# Fitting a nanobody to a charged surface on a DUF2622 protein

A surface that mixes hydrocarbon with charge poses a chemical problem: a binder must cover the nonpolar parts while compensating every charged group it takes out of water. This site, on a DUF2622 domain-containing protein from Enterobacterales, sets leucines and tyrosines among lysines, arginines and glutamates.

Target sequence: MNMPTYLARVELYNAEPEDYEGLHKYMLSLGFRRTIPHGDGSYNQLPDGTYVSEKGGDIYQIRSQISDYADRLSRYRASVFVCEFSQCAWYLYPAKTR

Starting nanobody: EVQLVESGGGLVQPGGSLRLSCAASGVVSSDDAMGWFRQAPGKGREFVATHVWLDGKVRTNYADSVKGRFTISRDNAGNSVYLQMNSLRAEDTAVYYCLFLRLRSSGTDDFEEYWGQGTQVTVSS

Every structure and effect on binding described here comes from computation, not experiment. Numbering is sequential along each chain, rather than following an antibody scheme. Mutations are always in the nanobody, and each mutant is built on and compared with the baseline, the best design so far.

## CDR3 contacts

Q: Nanobody L99 rests on target L28, while E112 and E113 form salt bridges with target R98 and R33. What does L99W/E112K/E113G do?

A: It is predicted to destabilize the complex greatly, and no reliable pose emerges. Losing two salt bridges and adding bulk could both contribute, but their effects cannot be separated.

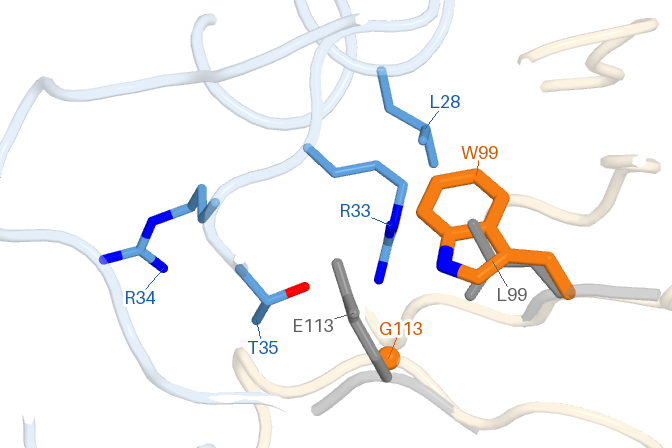
E113G and L99W near target L28, R33, R34 and T35, with old side chains gray, new ones orange and target residues blue. Here and below, any dashes link polar atoms that lie close in one sampled model; the text follows the consensus of the predictions, so the two can differ.

Q: Besides pairing with target R33, E113 hydrogen-bonds to target T35. How does E113F fare?

A: Severe destabilization is predicted, with the binding geometry uncertain. Phenylalanine can replace neither polar interaction, and this baseline apparently cannot compensate.

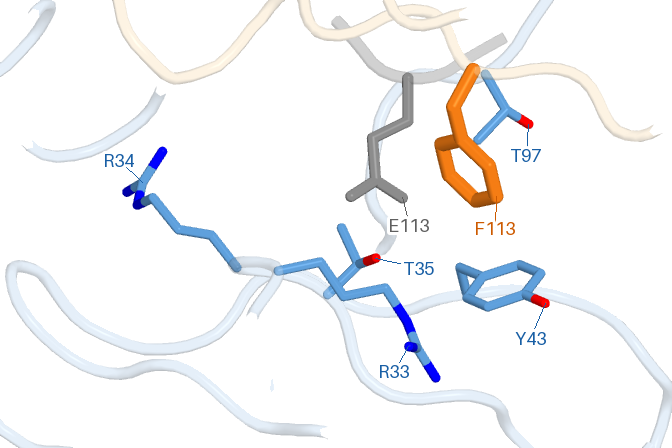
E113F with target R33, T35 and Y43.

Q: L103 lies against target E21. What follows from L103E?

A: The mutant is predicted to destabilize the complex. The pose shifts and E103 sits near target E21, suggesting repulsion between the carboxylates.

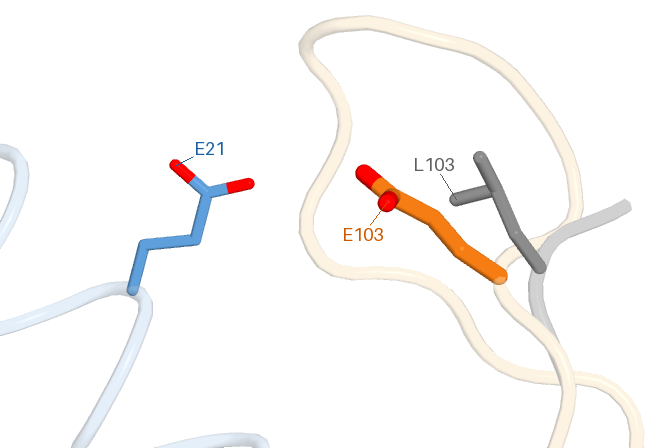
L103E beside target E21.

Q: D110 only grazes target K96. What is the effect of D110G?

A: The complex is predicted to lose stability. G110 brushes target H24 and R34, and nanobody E46 loses touch with target M3. These small changes explain little, though glycine may loosen the loop.

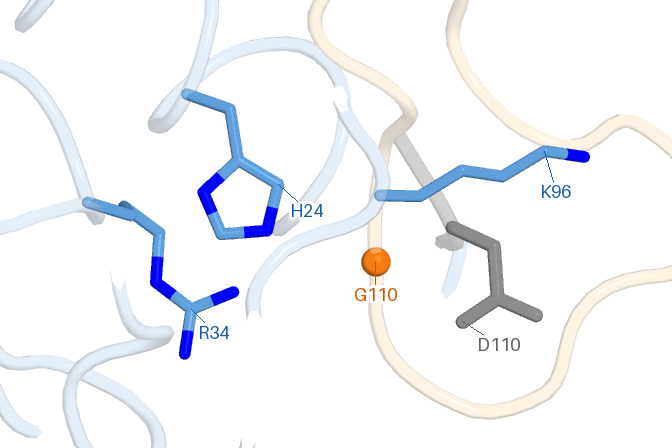
D110G with target H24, R34 and K96.

## The target's helical face

Q: In CDR1, D31 hydrogen-bonds to target K25 through its backbone. What about D31E?

A: Predicted stability is essentially unchanged, so the baseline stays. The bond persists, as expected when it does not involve the nanobody side chain.

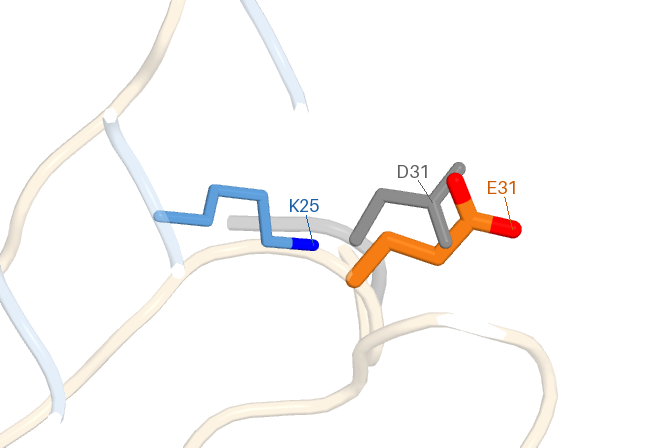
D31E beside target K25.

Q: L101 in CDR3 packs against target L28. How does L101K compare?

A: It is predicted to destabilize the complex sharply and cannot be placed with confidence. Burying a charge against leucine is probably costly.

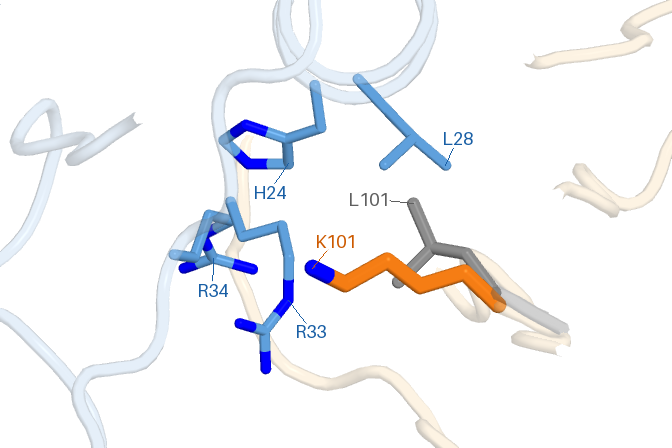
L101K with target H24, L28, R33 and R34.

Q: D55 in CDR2 touches target Y69 and hydrogen-bonds to it. What happens with D55V?

A: A large destabilization is predicted, without a dependable pose. Valine's side chain cannot accept a hydrogen bond, which likely matters beside this tyrosine.

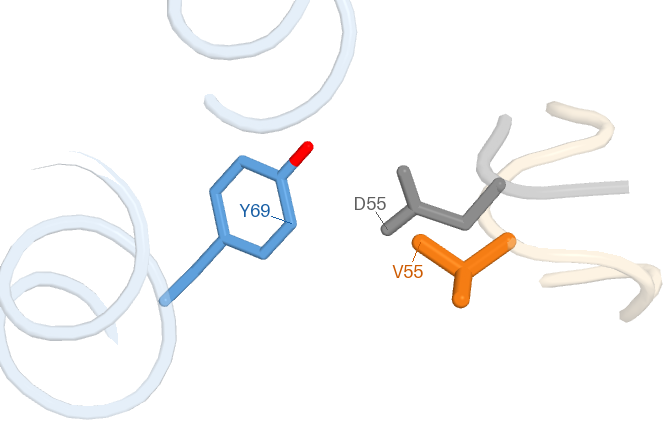
D55V beside target Y69.

## The end of CDR3 and its neighbors

Q: E113 bridges to target R33 and bonds to target T35. What does E113T do?

A: This mutation is predicted to destabilize the complex heavily, leaving the pose unresolved. Threonine is polar but short and neutral, so it presumably cannot replace the ion pair.

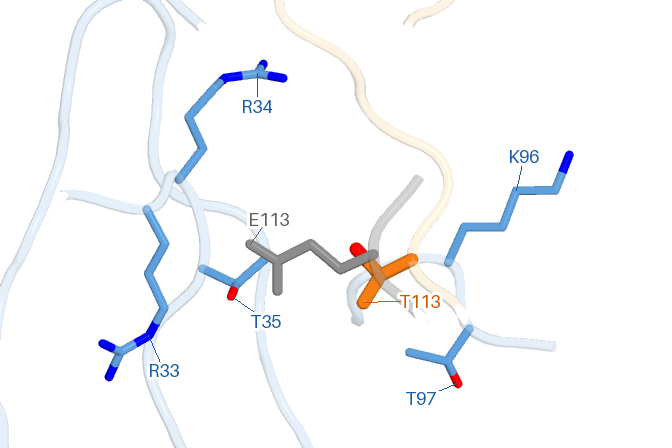
E113T with target R33, T35 and T97.

Q: F111 leans on target H24. What comes of F111E?

A: It is predicted to stabilize the complex and becomes the baseline. E111 lies along target R34 and forms a salt bridge with it, apparently a better partnership than the ring had.

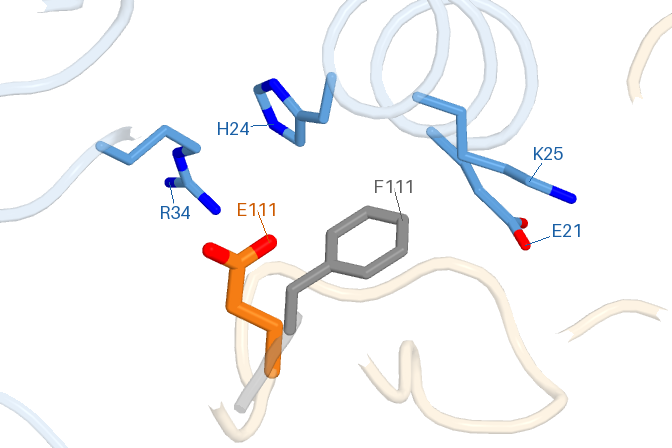
F111E with target H24 and R34.

Q: R104 skims target E21, E111 pairs with target R34, and Y114 contacts target R98. How does R104Y/E111Y/Y114F fare?

A: The trio is predicted to destabilize the complex. In a shifted pose, Y111 touches target L28 and R98 and bonds to the latter's backbone, while Y104 and F114 find no lasting partners. The lost salt bridge is one plausible cause.

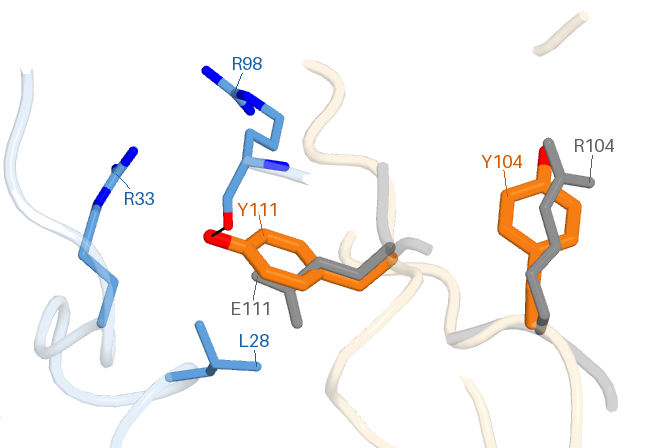
E111Y and R104Y with target L28, R33 and R98.

Q: T50 bonds to the backbone of target S29, L54 nestles among target G22, K25, Y26 and Y69, and E113 pairs with target R33. What about T50L/L54F/E113R?

A: Predicted stability falls steeply, and no pose is trustworthy. A lost hydroxyl, crowding at position 54 and one arginine facing another are all candidate causes.

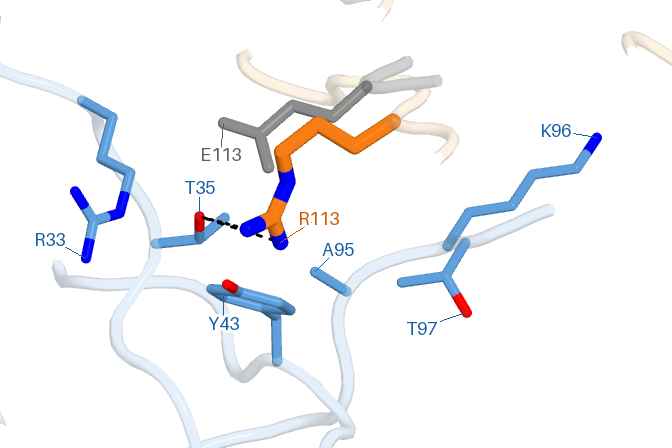
E113R with target R33, T35 and Y43.

Q: L101 touches target L28, L103 touches target E21 and K25, and E113 holds target R33 and T35. What does L101V/L103E/E113F do?

A: Together they are predicted to stabilize the complex, and all three carry forward. V101 still meets target L28. E103 remains near target E21 but gains a salt bridge with target K25, and F113 packs against target R33, T35, Y43 and A95. Nanobody L99 trades target L28 for R33, and E111 loses its bridge to target R34.

L103E and E113F were each unfavorable alone in the starting design. The smaller V101 or the inherited E111 may let the loop settle differently, but no single mutation can be credited.

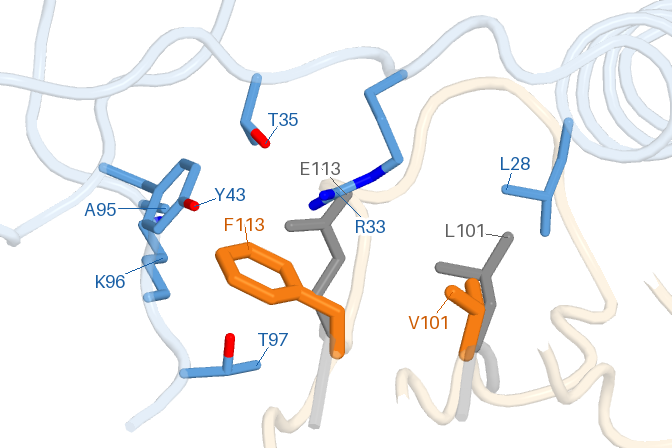
E113F and L101V with target L28, R33, T35, Y43 and A95.

## The CDR2 tip and the CDR3 loop

Q: L54 sits by target K25, Y26 and Y69, E103 pairs with target K25, and D110 touches target Q45. What follows from L54F/E103L/D110P?

A: The complex is predicted to be far less stable, with no convincing pose. The larger ring, the missing salt bridge or proline's backbone constraint could each be responsible.

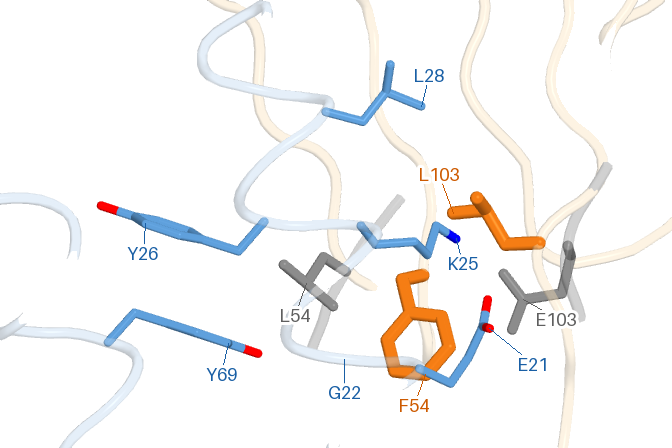
L54F and E103L with target E21, K25, Y26 and Y69.

Q: E112 now makes only glancing contact with target T97. What is the effect of E112I?

A: It is predicted to destabilize the complex substantially. The pose moves, I112 just brushes target K96, and nanobody L99 leaves target R33. Direct contacts hardly explain so large an effect, though the acid may suit these basic surroundings.

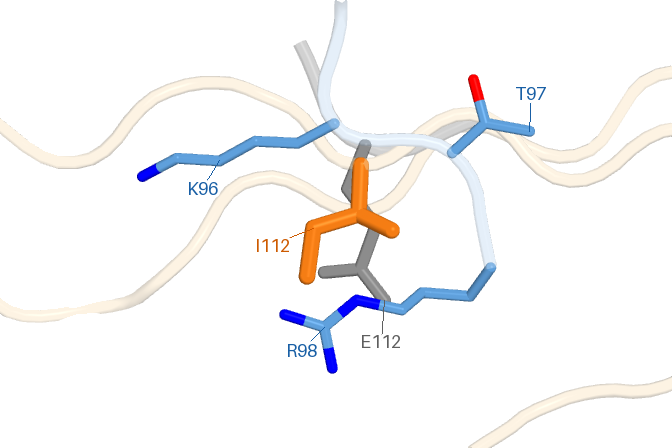
E112I with target K96, T97 and R98.

Q: L54 fills the space among target G22, K25, Y26 and Y69. How does L54E compare?

A: Strong destabilization is predicted, and the placement becomes uncertain. Despite the nearby lysine, a carboxylate probably pays too much to shed water between the tyrosines.

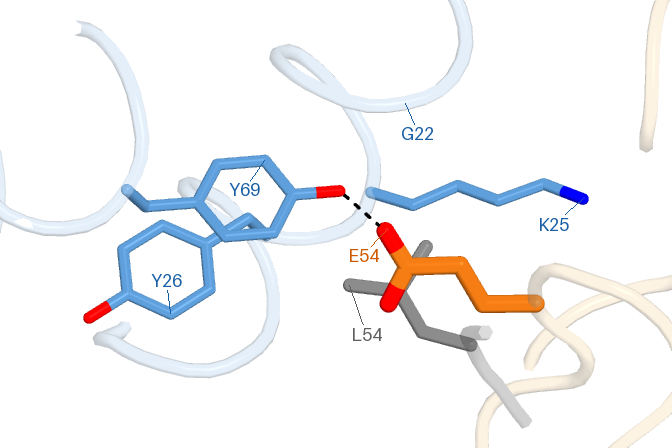
L54E with target G22, K25, Y26 and Y69.

Q: R102 has no persistent contact with the target. What does R102P do?

A: This mutant is predicted to stabilize the complex and takes over as the baseline. P102 has no lasting contact either, but nanobody S105 gains hydrogen bonds to target R34, S106 reaches target E21, and E103 no longer lies close to that glutamate. Proline may hold the loop in a more suitable shape.

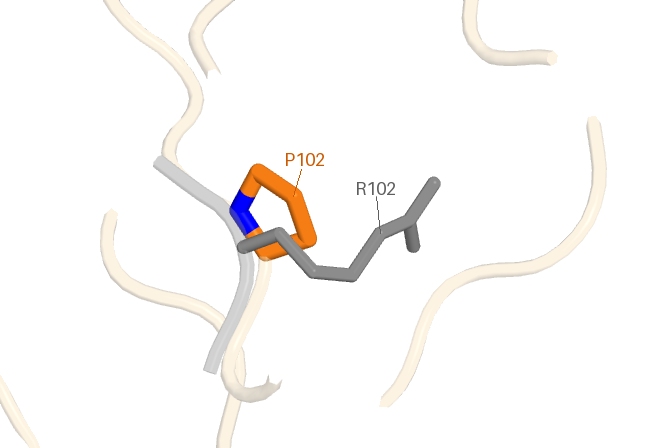
R102P, with no target residue close enough to draw.

Q: V52 rests on target K25 and S29, and G107 grazes target E21. E111 now pairs with target R33 and hydrogen-bonds to target R34, T35 and Q45. What about V52W/G107K/E111W?

A: The combination is predicted to destabilize the complex severely and yields no reliable pose. Three larger residues may crowd the interface, and tryptophan lacks the carboxylate behind much of that network.

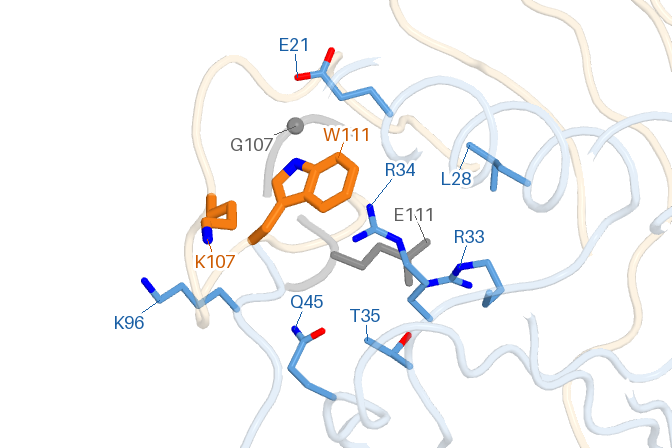
E111W and G107K with target E21, R33, R34, T35 and Q45.

Q: With E111 engaging target R33, R34, T35 and Q45, what happens with E111P alone?

A: A major destabilization is predicted. P111 touches only target T97, and nanobody E103 and L99 lose their packing against target K25 and R33. Removing the polar network while constraining the backbone probably rearranges the loop.

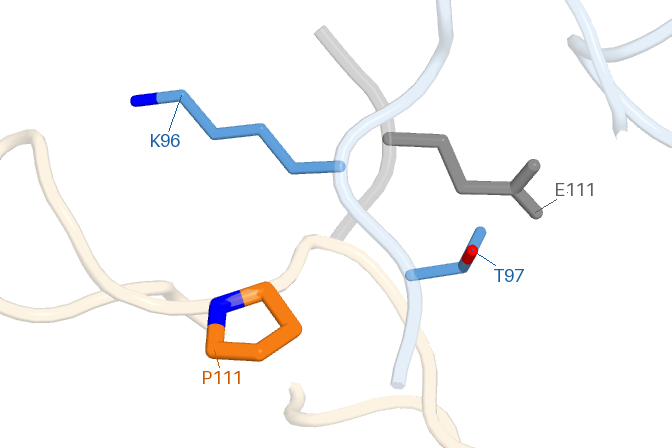
E111P with target K96 and T97.

## The whole interface

The best design carries L101V/R102P/L103E/F111E/E113F. It is predicted, with a confident pose, to form a much more stable complex than the starting nanobody.

Final sequence: EVQLVESGGGLVQPGGSLRLSCAASGVVSSDDAMGWFRQAPGKGREFVATHVWLDGKVRTNYADSVKGRFTISRDNAGNSVYLQMNSLRAEDTAVYYCLFVPERSSGTDDEEFYWGQGTQVTVSS

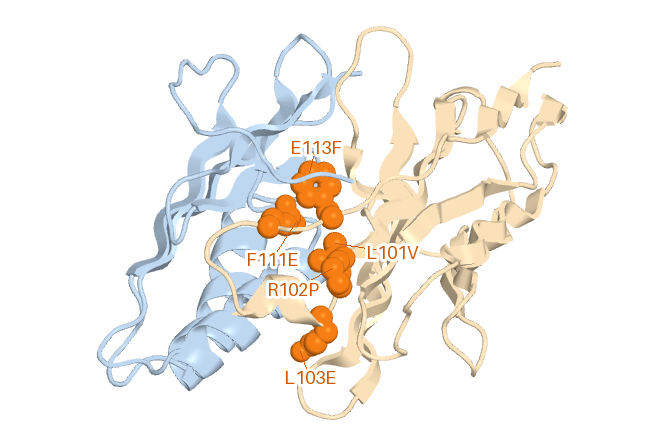
The final complex, with the target pale blue, the nanobody pale orange and side chains that differ from the start as orange spheres.

On the target's helical face, the predictions favor leucine at nanobody position 54 between target Y26 and Y69, a hydrogen-bond acceptor at 55 for target Y69, and a modest aliphatic side chain at 101 over target L28. Nanobody T50 and N61 retain their hydrogen bonds to target S29.

Toward the basic patch, they favor glutamates at nanobody 111 and 112, which finally pair with target R33 and R98, and proline at 102, probably for loop shape. Glutamate at 103, facing target K25, and phenylalanine at 113, against target R33 and Y43, are favored only in combination, alongside V101 and E111.

The predictions argue against glutamate at 54, lysine at 101, valine at 55, glycine at 110, and replacing the acids at 111 or 112 with nonpolar residues.